# Side-chain requirements of a minibinder against a Bacteroidota SAD domain protein

The target was a threonyl/alanyl tRNA synthetase SAD domain-containing protein from unclassified Bacteroidota, possibly represented by a single domain. The binder was a 63-residue helical minibinder.

Target sequence: MSEKKNYHAPMHSAEHILNRTMVNMFGCERSEKCHIERKKSKCDFVLEKAPTEDEVKLLEQKIKDVISQNYDITEKILSFDEADKIFNLKRITKEQNPKVRIISIGDYDDCPCIGKHVKNTGELANFRITTTSFNEGVFRVRFKV

Starting binder sequence: QRSLYDRLYDQLWDQFTDQAERLARQAAQNDPYYAANYYYYYYEYYDEDEAEREIERILRRIL

Predicted starting complex, target first:
């Protein structure tokens, strides 16, 4: 049935925090493969080695710390050329995207995004990492909000 | 026990989502706008409520 939500705003906002935190903590790229669902979500990250159990605990704690800051989540519209100077847009074209929507989580993260988000990180207070896995350089994080 | 359940659940969940992704990619193999249209293709092959019900049915039989 085509009426099901393709994503859930709390999950999508948590995904942005997870992505920025992964970049900050491990120096990796933002995930290009995420499954954002209503009850659970998962994101894949390319890493050279598996994070340790302590690093996963620290990752979760860092995300919870960001959430506890109660950052406002806001949006603004940039032209494609303005956004491309900042974000190096790889997956979209100017012809189909003359304007680009940017989602900001306080001063913690800025990211081009077309999805729905919550208005404040405090709405994500139940965030938890459930399981992780690492296979052939791909670290998968599964989480709930 | 609970940890085993979570691991098996997530393994099955990965199988359902990986299968849906493969089917979506196959269905869209000639679409030059696949990246922009991915979710329209994907959700033709994946329903999260159906997946949850099926995973729970399988786990009840195994566990």
């Amino acid at each position: 049935m085509s009426e099901k939500k393709n994503y859930h705003a709390p999950m999508h906002s948590a995904e942005h925090i997870l992505n920025r935190t992964m970049v900050n903590m491990f120096g990796c790229e933002r995930s290009e493969k995420c499954h954002i669902e209503r009850k659970k979500s998962k994101c894949d990250f390319v890493l050279e080695k598996a994070p340790t159990e302590d690093e996963v605990k620290l990752l979760e704690q860092k995300i919870k710390d960001v959430i506890s800051q109660n950052y406002d989540i806001t949006e603004k519209i940039l032209s494609f050329d303005e956004a491309d100077k900042i974000f190096n847009l790889k997956r979209i074209t100017k012809e189909q995207n003359p304007k680009v929507r940017i989602i900001s989580i306080g001063d913690y993260d800025d990211c081009p995004c077309i999805g729905k988000h919550v208005k404040n990180t405090g709405e994500l207070a139940n965030f938890r990492i459930t399981t992780t896995s690492f296979n052939e350089g791909v670290f998968r994080v599964r989480f709930k909000v | 026990q609970r940890s085993l359940y979570d691991r098996l659940y997530d393994q099955l969940w990965d199988q359902f989502t990986d299968q849906a992704e493969r089917l979506a990619r196959q269905a869209a193999q000639n679409d030059p706008y696949y990246a922009a249209n991915y979710y329209y293709y994907y959700y033709e092959y994946y329903d999260e409520d159906e997946a949850e019900r099926e995973i729970e049915r399988i786990l009840r039989r195994i566990l």

The site centred on target residues 32 to 42, two strand segments joined by a charged loop, along with target strand residues R128, T130, T131, R140 and R142. Lysine and arginine dominated this surface. Below, target residues are always identified as such, and all others belong to the binder. Every structure and outcome described here was computed rather than measured.

## The charged contacts of helices 1 and 3

The first variant, E21Q, tended to leave predicted binding unchanged. On helix 1, E21 had formed a salt bridge with target K33, which the neutral glutamine only grazed. That ion pair therefore seemed dispensable, but the starting design was retained.

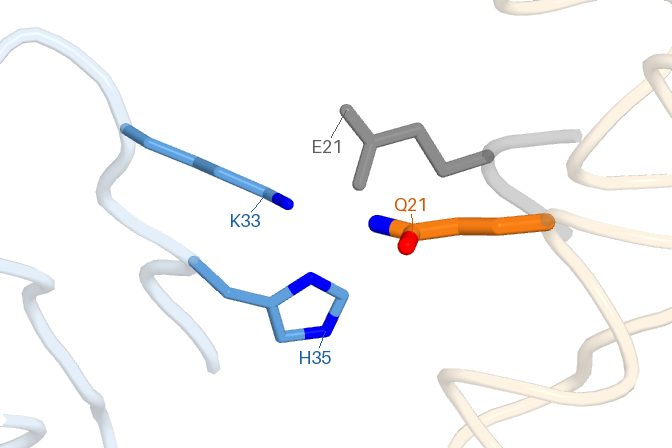
E21Q near target K33 and H35, with the old side chain in gray, the new one in orange and target residues in blue. These views use one predicted model apiece and draw its polar contacts as dashes; the description keeps to bonds found in a majority of the models.

The E48W variant was predicted to bind worse than the starting design. On helix 3, E48 had lain against target E37 and R38, forming a salt bridge with the arginine and a hydrogen bond to its backbone. The variant could not be placed reliably, perhaps because a bulky, neutral indole could not replace those polar interactions.

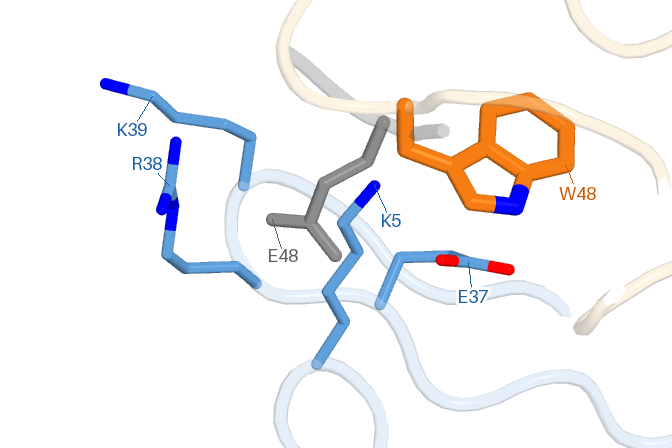
E48W beside target E37, R38 and K39.

According to the model, W13R+T17D+Y33H weakened the interface. On helix 1, W13 had nestled among target E37, K40, S41, K42 and R142, while T17 had hydrogen-bonded to target K42. Loop residue Y33 had lacked a consistent partner. No dependable binding arrangement emerged; losing the broad tryptophan ring was a plausible cause, although it was not isolated.

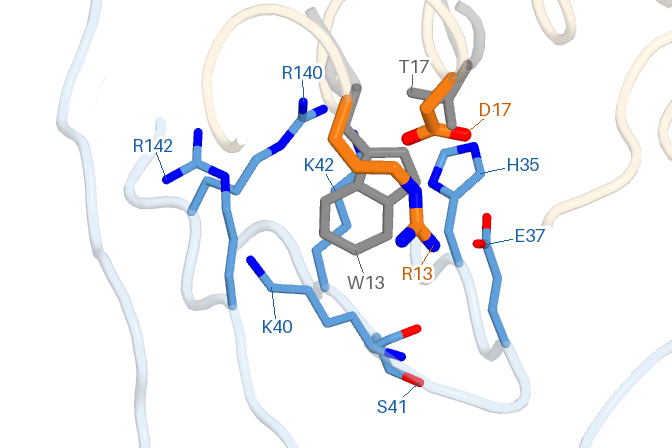
W13R and T17D overlaid on the earlier pose, among target E37, K40, S41, K42 and R142.

## Helix 2 and the strand around target H35

The Y42I variant performed far better in prediction than the starting design and became the best design so far. Y42 had rested on target H35, whereas isoleucine made no persistent target contact. Elsewhere, W13 gained packing with target H35, D10 with target K40, and Y33 formed a hydrogen bond to target Q96. Packing of E48 on target R38 and of E52 on target K39 disappeared. The benefit was presumably indirect, with the smaller side chain letting other residues settle against the target.

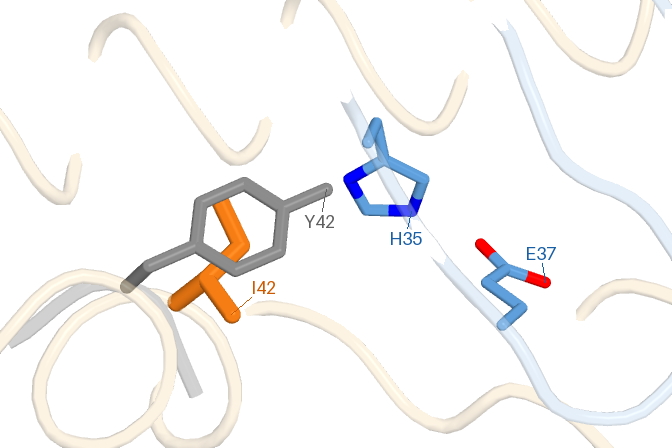
Y42I beside target H35 and E37.

Added to the Y42I design, Y38L was predicted to lower affinity sharply. Y38 had both packed against and hydrogen-bonded to target H35, and leucine maintained neither interaction. The binder shifted, separating D6 from target R128 and T130, and Y9 from target K40. A ring bearing a hydroxyl appeared to suit the histidine and help orient the whole binder.

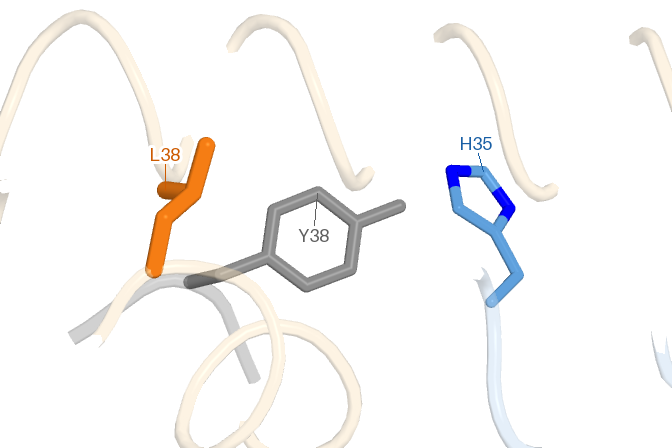
Y38L beside target H35.

Once Y39M was introduced, the modelled interaction weakened. Y39 had lain against target I36 and hydrogen-bonded to its backbone, while methionine touched target Y7 instead. The binder again moved, and D6 lost its contacts with target R128 and T130. The tyrosine's bond to the backbone may have fixed the alignment in a way that a flexible, nonpolar chain could not.

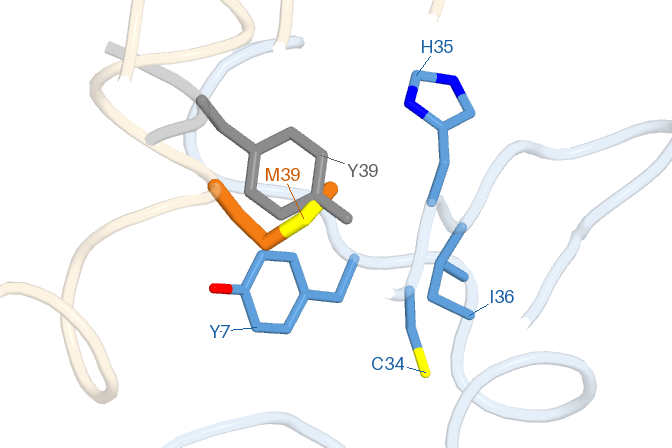
Y39M near target Y7, C34, H35 and I36.

## The target loop and the binder's amino terminus

The mutation E48T greatly worsened predicted binding. In the best design so far, E48 still hydrogen-bonded to the backbone of target R38, despite lying against the like-charged target E37. The variant had no well-defined docking, and the short, branched threonine probably could not reach that backbone. Any relief of charge repulsion evidently did not compensate.

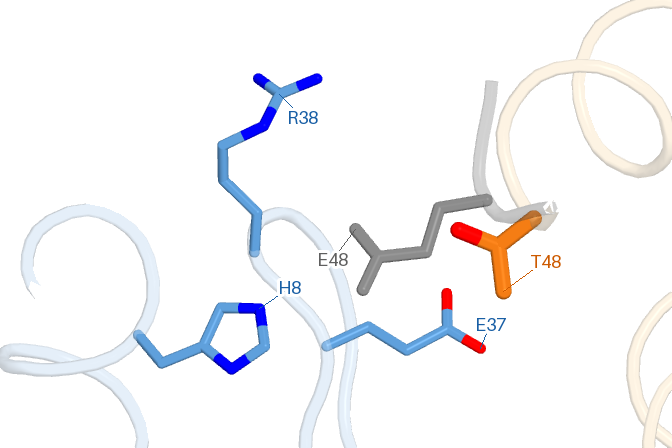
E48T overlaid on the earlier pose, near target H8, E37 and R38.

The R2N variant was expected to bind worse than the best design so far. In the amino-terminal loop, R2 had stretched across target I129 and T130, whereas asparagine merely brushed target T130 and T131. The contacts that D10, W13 and Y33 had gained with Y42I also vanished. Arginine's length may have helped steady this end of the interface.

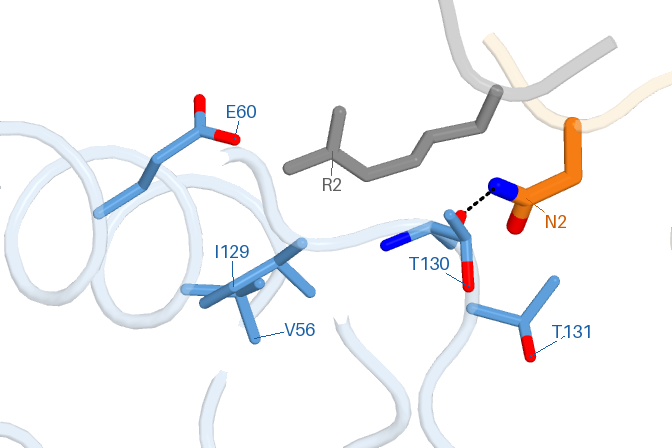
R2N beside target I129, T130 and T131.

## The aromatic contacts and the target's basic patch

The model indicated that E21R+Y38A+Y46I weakened the interface severely, and it gave no trustworthy placement. The mutations reversed the charge facing target K33, removed the ring at target H35, and took away the loop tyrosine that had hydrogen-bonded to target E37. Y38L had already implicated position 38, but the separate effects here remained unknown.

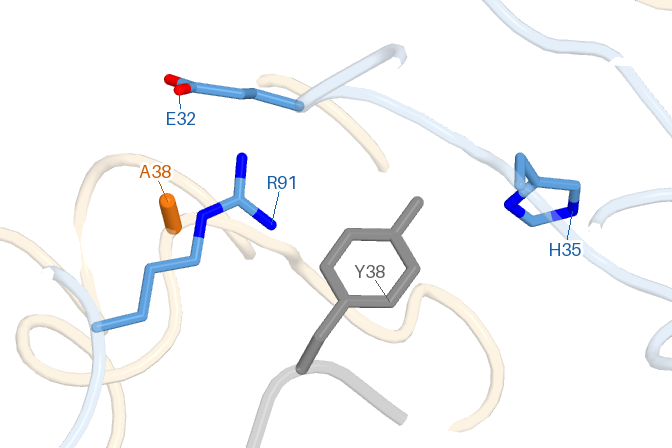
Y38A overlaid on the earlier pose, near target E32, H35 and R91.

The D10N+E21Q+Y38N variant fared worse in prediction than the best design so far. On helix 1, D10 had formed a salt bridge with target K40 and hydrogen bonds to target T130 and T131; asparagine retained only packing against target R142. Q21 touched target K33 without an ion pair, and N38 no longer held target H35. The binder shifted, although no single mutation could be blamed.

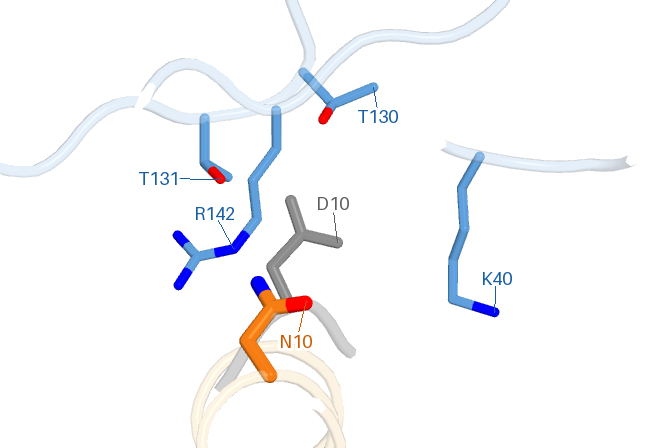
D10N among target K40, T130, T131 and R142.

Variant D14L+Y43D+E48Q was computed to be strongly affinity-lowering. On helix 1, D14 had formed salt bridges with target K42, R140 and R142, which leucine could not supply. Y43 on helix 2 had only skimmed target H8 and I36, while E48 had held the backbone of target R38. The variant's position was uncertain, and the loss of either acid could have contributed.

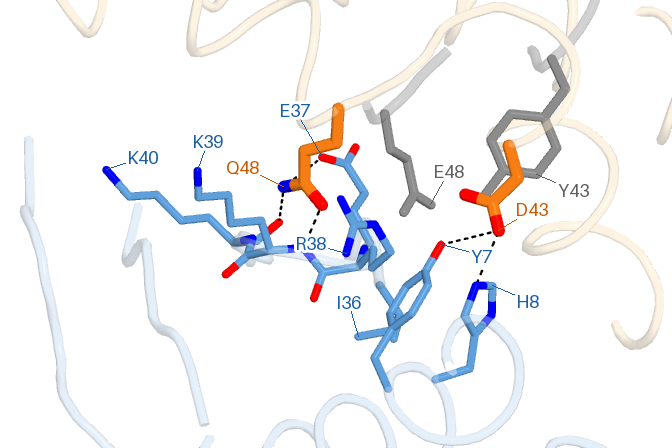
E48Q and Y43D near target H8, I36, E37 and R38.

The combination Y9D+E21R+E48D made predicted binding much worse and yielded no reliable complex. It removed the helix 1 ring that had leaned on target K40 and put a positive charge opposite target K33. Aspartate preserved the charge at position 48 but shortened its reach, a possible liability that the accompanying mutations obscured.

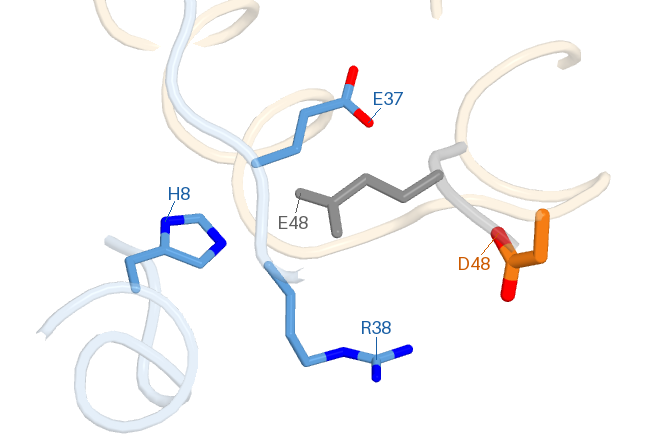
E48D overlaid on the earlier pose, near target H8, E37 and R38.

The D14W variant was predicted to bind far worse than the best design so far. Its contacts could not be assigned with confidence, but this mutation isolated position 14. A compact carboxylate apparently suited the cluster of target K42, R140 and R142, whose charge a hydrophobic side chain could not balance. The earlier variant containing D14L was consistent with that reading.

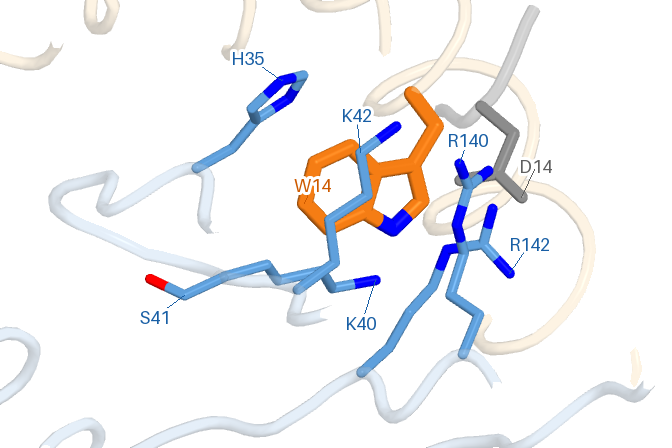
D14W among target K42, R140 and R142.

In the model, W13S+Y33M+Y46L greatly weakened the interface. W13 had spanned the centre of the site, Y33 had hydrogen-bonded to target Q96, and both W13 and Y46 had hydrogen-bonded to target E37. No clear binding mode remained, plausibly because aromatic surface and polar contacts were removed together.

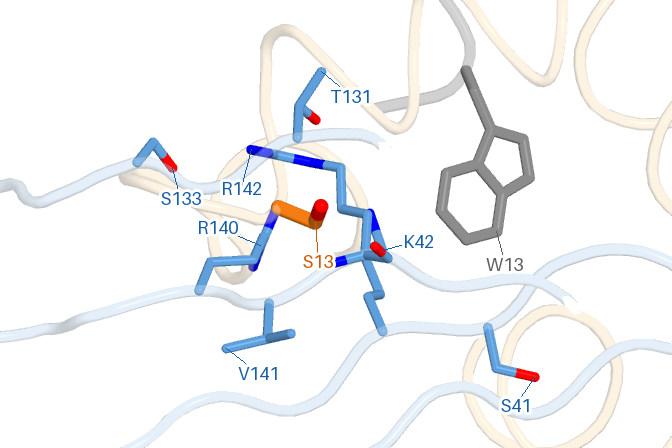
W13S overlaid on the earlier pose, near target S41, K42, R140 and R142.

The computed performance of R2K+Y33F+E48Y fell far below that of the best design so far. Lysine kept the charge of the arginine that had lain on target I129 and T130, and phenylalanine lacked a hydroxyl for target Q96. Tyrosine replaced the glutamate that had held the backbone of target R38. Earlier single mutations made position 48 the likeliest cause, but the variant's geometry was unresolved.

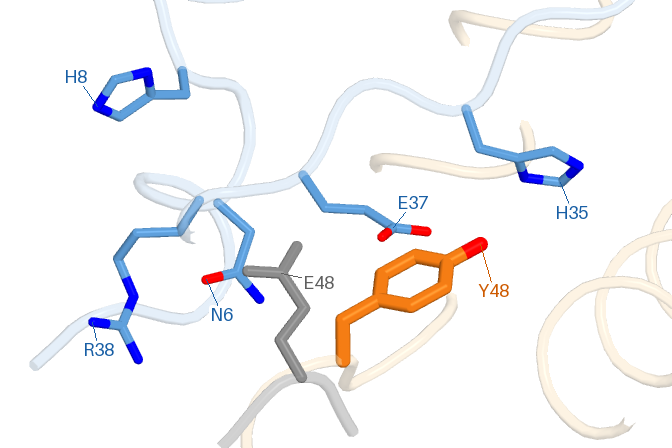
E48Y near target H35, E37 and R38.

## The helical face against the target strands

The D6E variant was predicted to enhance affinity and was carried forward with Y42I. This helix 1 glutamate kept the aspartate's salt bridge with target R128 and its packing against target T130. Meanwhile, D10 lost packing with target K40, and W13 with target H35. The longer chain may have reached the arginine more comfortably, but the contacts did not explain the gain.

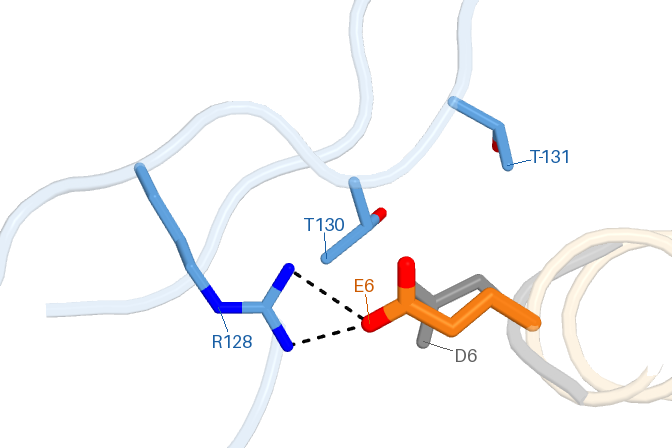
D6E beside target R128, T130 and T131.

Once W13F was introduced into the D6E+Y42I design, the predicted interaction weakened. Phenylalanine lay against target H35, K40, S41 and K42, but lost the hydrogen bond to target E37 and the contact with target R142. Y39 also lost its bond to the backbone of target I36, and a new salt bridge from D18 to target K42 did not compensate. The indole's size and NH donor seemed to matter beyond aromaticity alone.

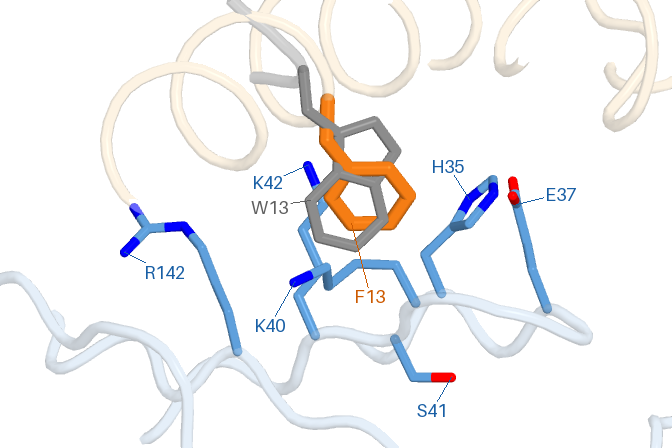
W13F among target H35, E37, K40, S41, K42 and R142.

The combination D10S+A35R+Y43N improved predicted binding and became the best design so far. S10 gave up the salt bridge with target K40 and the hydrogen bond to target T130, but still bonded to target T131 and packed against target R142. On helix 2, R35 reached target K33 and R91 despite their like charge, where alanine had made no lasting contact. N43 lost the tyrosine's packing against target K4, and W13 regained target H35. The added packing may have outweighed the losses, but no mutation could be credited individually.

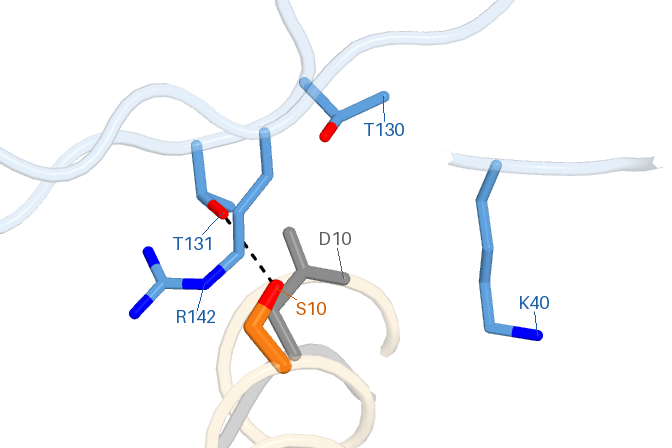
D10S among target K40, T130, T131 and R142.

## The interface as a whole

The best design overall carried D6E+D10S+A35R+Y42I+Y43N. It was predicted to bind far better than the starting design, with a confidently modelled interface.

Final binder sequence: QRSLYERLYSQLWDQFTDQAERLARQAAQNDPYYRANYYYYINEYYDEDEAEREIERILRRIL

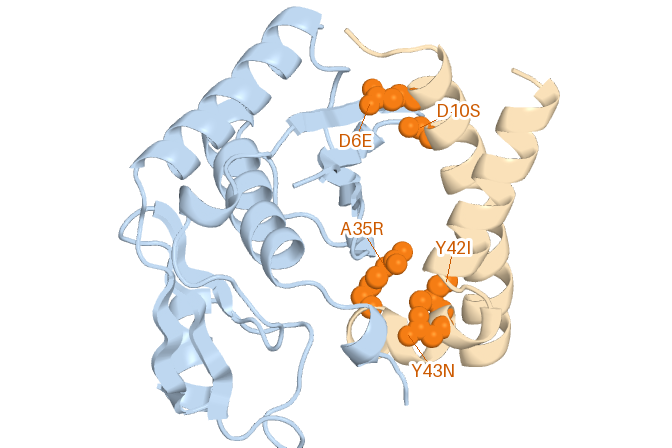
The final complex, with the target in pale blue, the binder in pale orange and side chains that differ from the start as orange spheres.

The predictions favored acids at particular positions: aspartate at 14 for target K42, R140 and R142, glutamate at 48 for the backbone of target R38, and glutamate at 6 for target R128. They also favored aromatic residues able to form hydrogen bonds, with W13 at the centre, Y38 on target H35 and Y39 at the backbone of target I36. Arginine was preferred to asparagine at position 2, and isoleucine to tyrosine at 42. Position 21 tolerated glutamine, while S10, R35 and N43 were supported only as a group. The changes to avoid, by these predictions, were a hydrophobic residue at 14, replacement of the glutamate at 48, a smaller ring at 13, and loss of the tyrosine at 38 or 39.